The target is a DUF2116 family Zn-ribbon domain-containing protein from Bacteroidota.

Target sequence: MTASDNKTCLACGKTLKGRVDKKFCDDYCRNNYNNQQKAKGSHSSFVRNINNTLLKNRKILESLLPDAEETAKANKDKLQRLGFHFKYITHLYTTKTGKTYFYCYDYGYLPLEHDWFLIVKKKEE

Starting minibinder sequence: SKKEKLELEEEAAELFYALELKLKQEGTPEAKRLLKEIERRYMETRKAGTIEARKEMIAYMKKQQ

Every structure and binding outcome here is a computed prediction, and none has been measured.

## Round 1: E10L

Q: Does the binder mutation E10L, in helix 1, enhance predicted affinity over the starting design?

A: Yes, greatly. The glutamate touches the target's V120, while leucine lies against both V120 and Y101, a largely nonpolar patch that probably suits it better. The binder's E7 also gains contacts with target Y93, T95 and K96. This variant becomes the current lead.

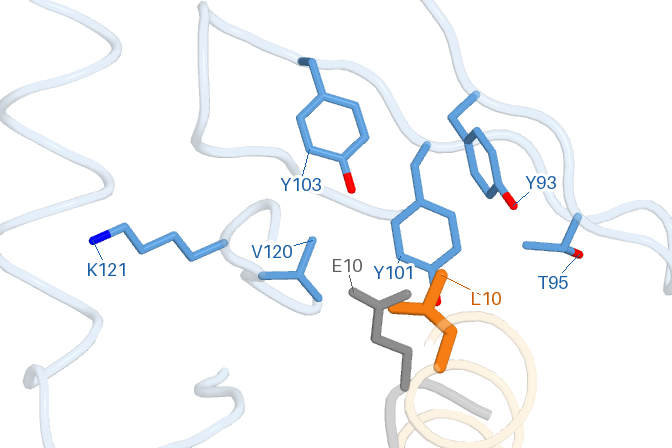
E10L, with the old side chain in gray, the new one in orange and target residues, including Y101 and V120, in blue. In every panel, a dashed line is a polar contact in that particular model; the text goes by what most predictions agree on, which may be fewer bonds.

## Round 2: E7D

Q: Does E7D, in helix 1, weaken or strengthen the binder's modelled grip?

A: It weakens it. Aspartate keeps the hydrogen bond to target Y93, but no longer rests against that residue or bonds to the backbone of target K96. It seems too short to serve both partners, and the current lead keeps E7.

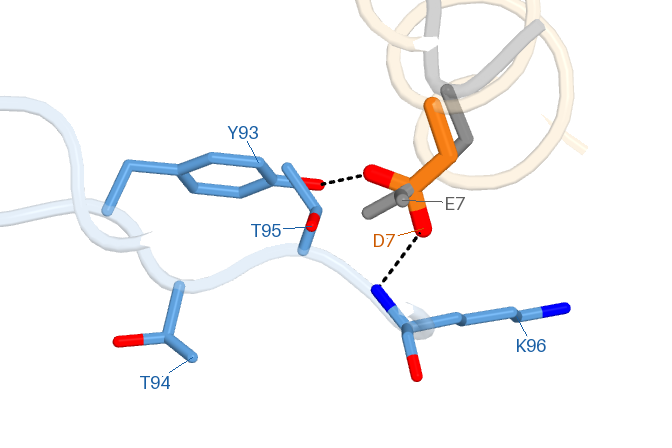
E7D beside target Y93, T95 and K96.

## Round 3: L6F

Q: Is L6F, in helix 1, predicted to weaken binding?

A: No, it strengthens it. Leucine only grazes target Y93, whereas phenylalanine settles against target K122, plausibly using its ring to cover the lysine's hydrocarbon stem. Although binder E14 loses its salt bridge to target K99, L6F joins E10L in the current lead.

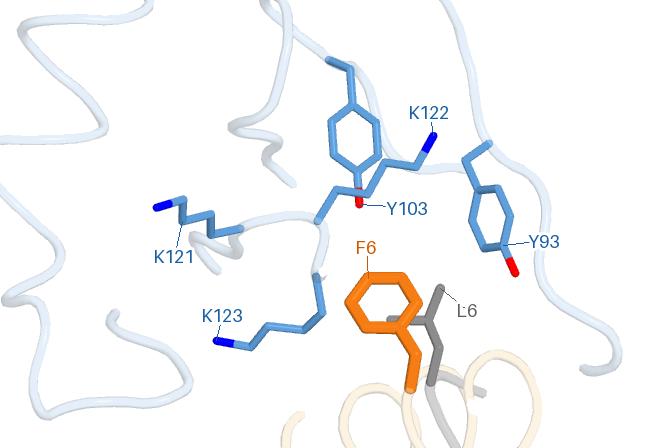
L6F near target Y93, Y103 and K122.

## Round 4: L10M

Q: Does the L10M variant show higher computed affinity than the current lead?

A: No, lower. Methionine keeps target Y101 and reaches Y93 and T95, but gives up V120. Leucine's branched shape may fit this patch better than a flexible, unbranched chain, and L10 stays.

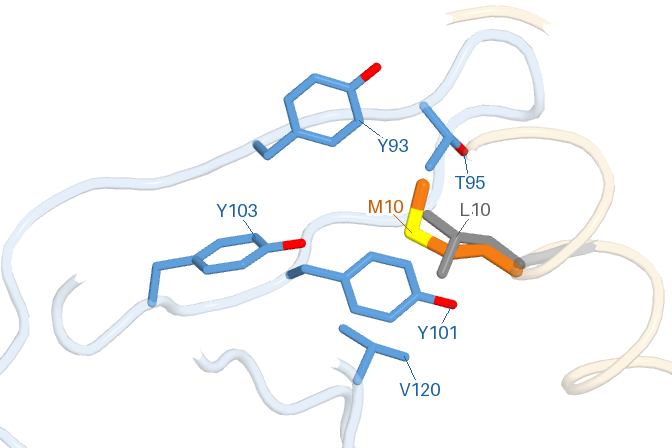
L10M among target Y93, T95, Y101 and V120.

## Round 5: E14Q

Q: Would E14Q, in helix 1, loosen or tighten the predicted grip?

A: It loosens it. Glutamine still touches target K99 and L110 but loses its contact with Y101, hydrogen bond included. A carboxylate is probably the better partner for the tyrosine hydroxyl, especially beside a positive lysine. E14 is retained.

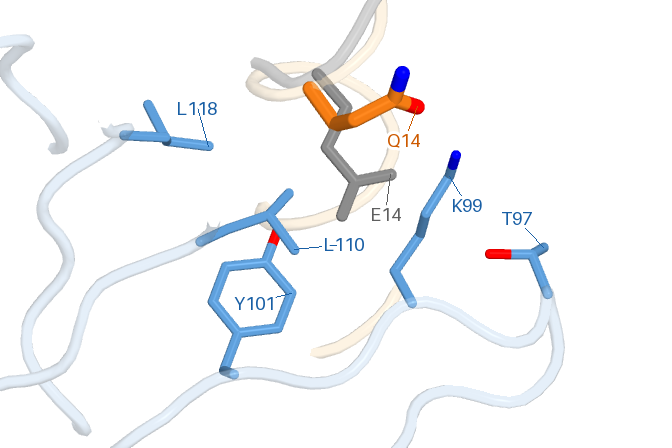
E14Q with target K99, Y101 and L110.

## Round 6: K32L

Q: Does K32L, in helix 2, weaken modelled binding?

A: No, binding looks unaffected. Neither side chain makes lasting contact with the target. The salt bridge from binder E14 to target K99 returns without evident benefit, and the mutation is not kept.

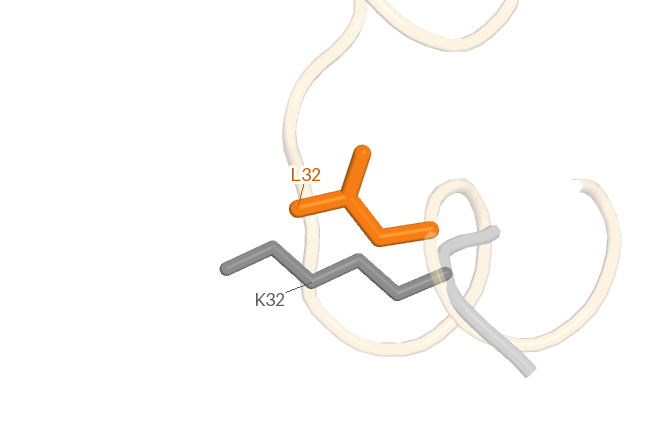
K32L, with no target residue near enough to draw.

## Round 7: E14L

Q: Is the E14L variant expected to have greater affinity than the current lead?

A: No, much less. Glutamate touches target K99, Y101 and L110, but the leucine variant cannot be placed reliably, so its contacts are unknown. Losing both the charge and the ability to hydrogen bond to Y101 is a likely cause. E14 stays.

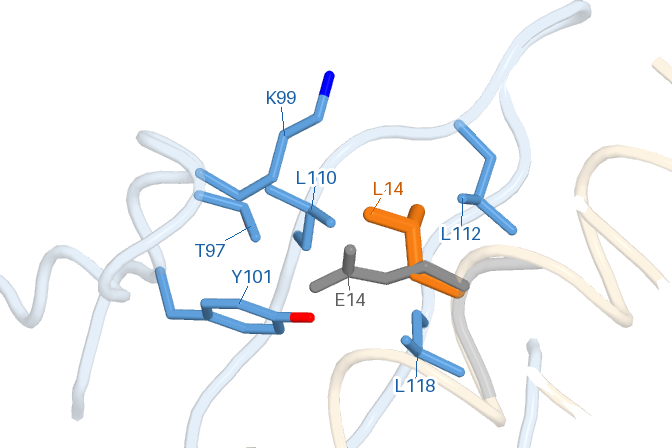
E14L near target K99, Y101, L110 and L112.

## Round 8: A13Q

Q: Does A13Q, in helix 1, weaken or strengthen the computed hold on the target?

A: It weakens it sharply. Alanine nestles against target T71 and L118, while glutamine yields no dependable bound structure. There may be too little room for a longer side chain, and the current lead keeps A13.

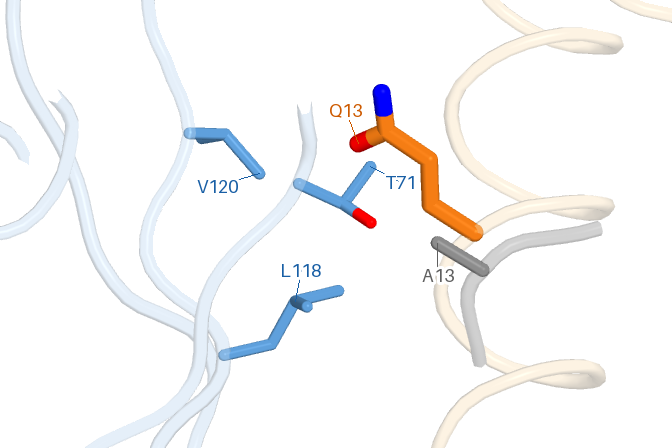
A13Q facing target T71, L118 and V120.

## Round 9: F6E

Q: Does F6E weaken predicted binding?

A: Yes, it does. Phenylalanine leans on target K122, whereas glutamate only brushes K122 and K123 despite their opposite charge. A broad ring apparently offers more here than charge attraction, so F6 remains.

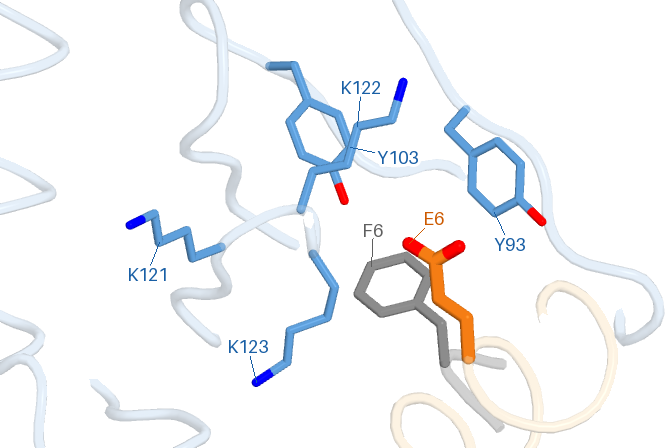
F6E beside target K121, K122 and K123.

## Round 10: L10D

Q: Does L10D enhance modelled affinity over the current lead?

A: No, it greatly diminishes it. No trustworthy placement emerges for the variant. A short, charged side chain is presumably a poor substitute for leucine against target Y101 and V120, and the mutation is dropped.

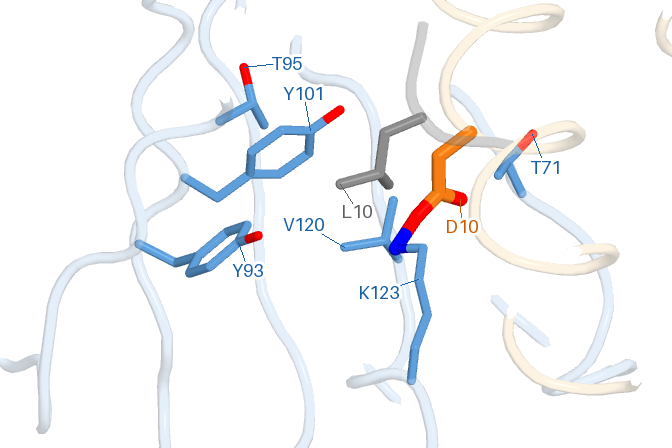
L10D with target Y93, T95, Y101 and V120.

## Round 11: L10V

Q: Is L10V expected to weaken or strengthen the binder's grip?

A: To weaken it severely. The bound arrangement is too uncertain to read contacts from. Valine is nonpolar but shorter than leucine and less suited to a helix, so it may fail to span target Y101 and V120. L10 stays.

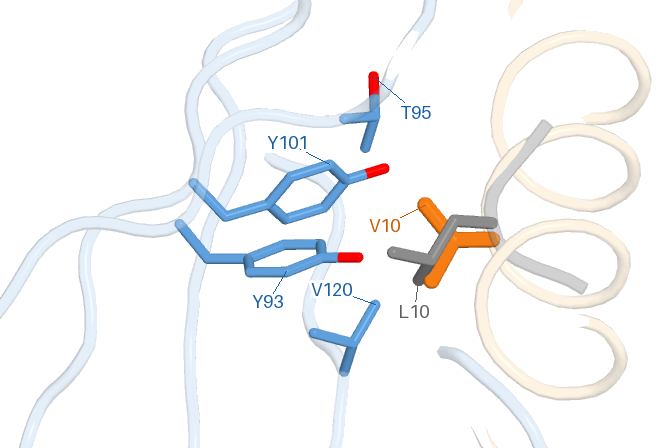
L10V near target Y101 and V120.

## Round 12: L10R

Q: Does L10R weaken computed binding?

A: Yes, by a wide margin. Arginine touches target T95 and Y101 but loses V120, and binder E7 loses its contacts with target Y93 and T95. The long, charged side chain appears to disturb its neighbour as well as fit poorly. It is not carried forward.

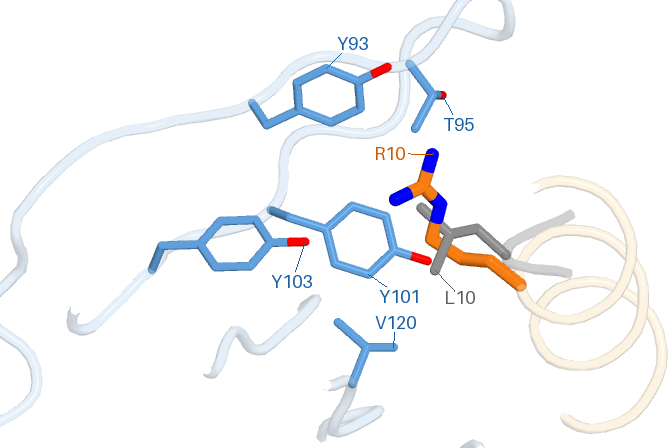
L10R among target Y93, T95, Y101 and V120.

## Round 13: E7I

Q: Does the E7I variant show better predicted affinity than the current lead?

A: No, far worse. Glutamate hydrogen bonds to target Y93 and the K96 backbone and touches T95, while isoleucine merely skims Y93. Its side chain can form neither bond, which probably explains a larger loss than with aspartate. E7 is kept.

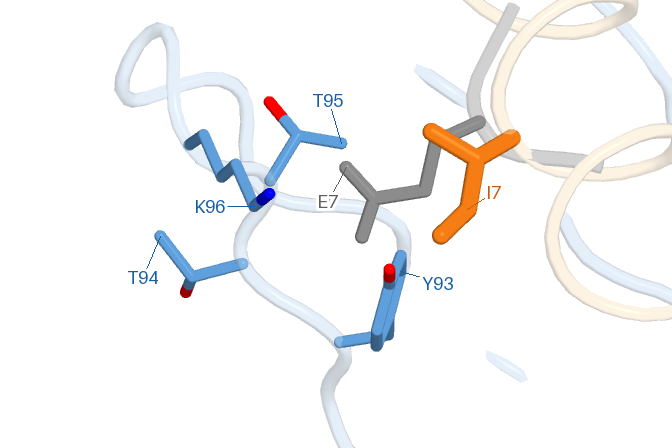
E7I next to target Y93, T95 and K96.

## Round 14: E14K

Q: Would E14K loosen or tighten the modelled grip?

A: It loosens it greatly, leaving no reliable bound structure. Lysine cannot accept a hydrogen bond from target Y101 as glutamate can, and it may repel target K99. The current lead is unchanged.

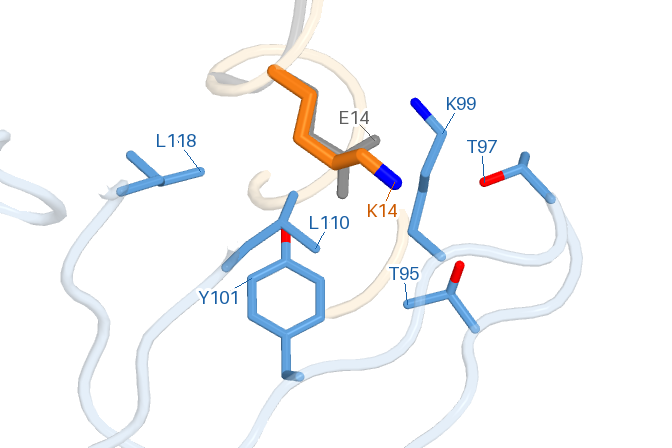
E14K laid onto the earlier design's pose, near target K99, Y101 and L110.

## Round 15: K2E

Q: Is K2E, near the start of helix 1, predicted to weaken binding?

A: No, binding looks about the same. Lysine touches target E125, and glutamate finds no stable partner, which suggests that this contact contributes little. The current lead keeps K2.

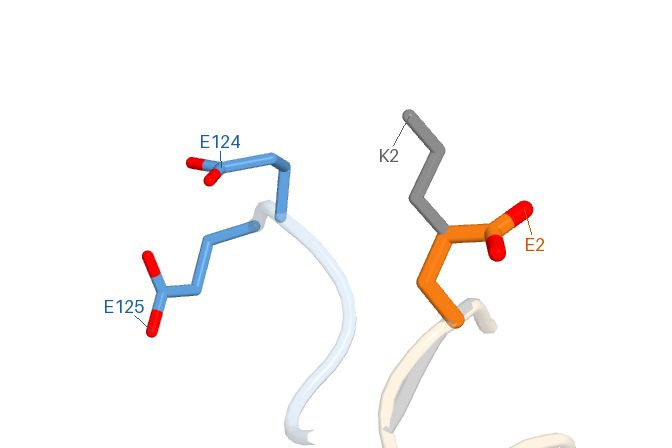
K2E with target E124 and E125.

## Round 16: E9I

Q: Does E9I, in helix 1, raise computed affinity over the current lead?

A: Yes, it does. Glutamate sits against target E70, bringing two negative charges together. Isoleucine keeps the contact and likely relieves the repulsion, while binder E7 regains packing against target K96. E9I joins the current lead.

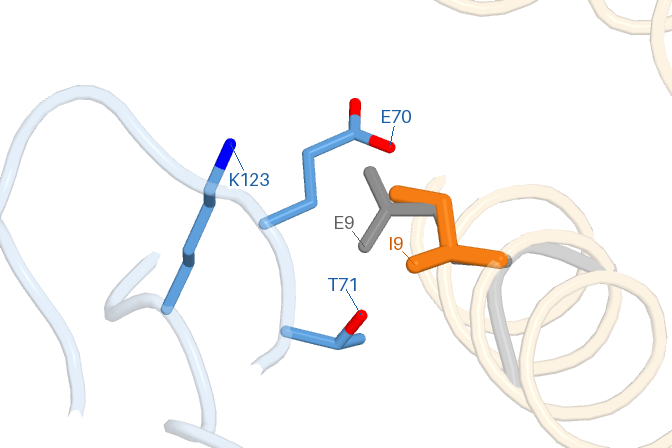
E9I beside target E70, T71 and K123.

## Round 17: A13Y

Q: Does A13Y weaken or strengthen the predicted hold on the target?

A: It weakens it greatly. Tyrosine keeps alanine's contacts with target T71 and L118 and adds K73, while binder E7 loses packing against target K96. These changes hardly explain so large a drop, though crowding would fit both this result and A13Q. A13 stays.

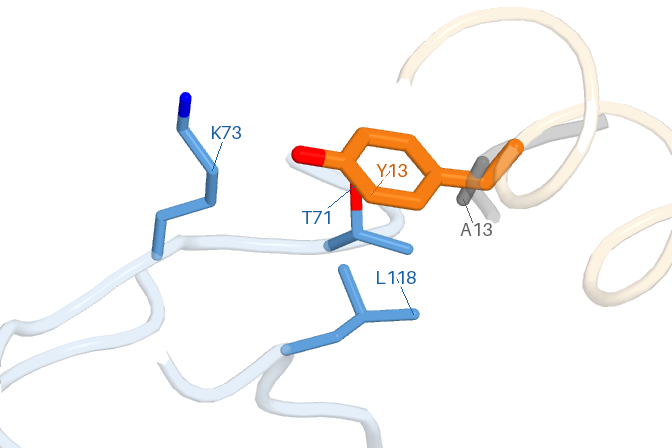
A13Y facing target T71, K73 and L118.

## Round 18: F6Y

Q: Does F6Y weaken modelled binding?

A: No, it looks essentially unchanged. Both rings rest against target K121 and K122, and tyrosine adds a hydrogen bond to target Y103. That bond may only repay the cost of taking the hydroxyl out of water. F6 is retained.

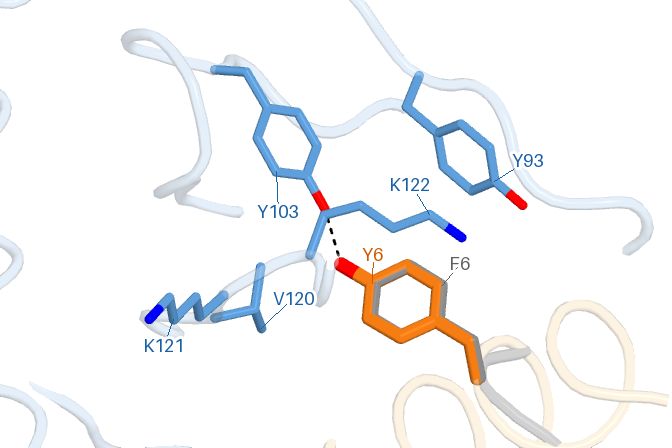
F6Y near target Y103, K121 and K122.

## The resulting design

The best design overall comes from round 16 and carries L6F, E9I and E10L. It is predicted to bind far better than the starting design.

Final sequence: SKKEKFELILEAAELFYALELKLKQEGTPEAKRLLKEIERRYMETRKAGTIEARKEMIAYMKKQQ

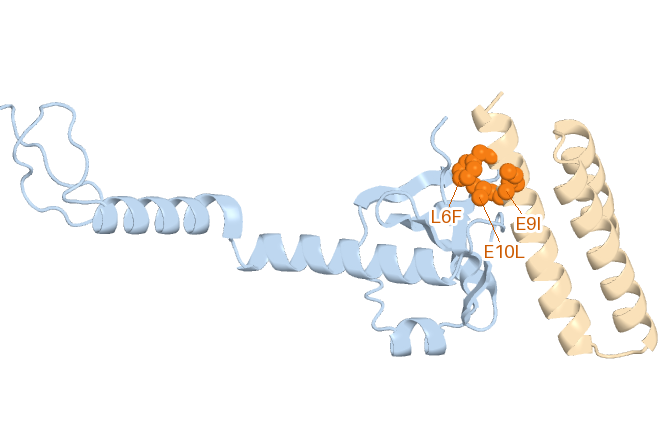
The whole final complex, with the target in pale blue, the binder in pale orange and the side chains that differ from the start as orange spheres.

## What this target wants from a binder

The predictions favor an interface carried mainly by binder helix 1. For packing, they favor leucine at position 10 against target Y101 and V120, a small alanine at 13 against target T71 and L118, an aromatic ring at 6 along target K121 and K122, and an uncharged isoleucine at 9 beside target E70. For polar contacts, they favor glutamate at 7, bonding to target Y93 and the K96 backbone, and at 14, bonding to target Y101 near K99.

The final model also has binder Y17 against target K73 and L118, a hydrogen bond from binder Q25 to target H114, and salt bridges from binder E20, R46 and R54 to target K73, E69 and E70, respectively. No round tests their importance.

The predictions argue against adding bulk at binder position 13, placing glutamate at 6 or 9, replacing the glutamates at 7 and 14, or exchanging L10 for a charged residue or even for methionine or valine.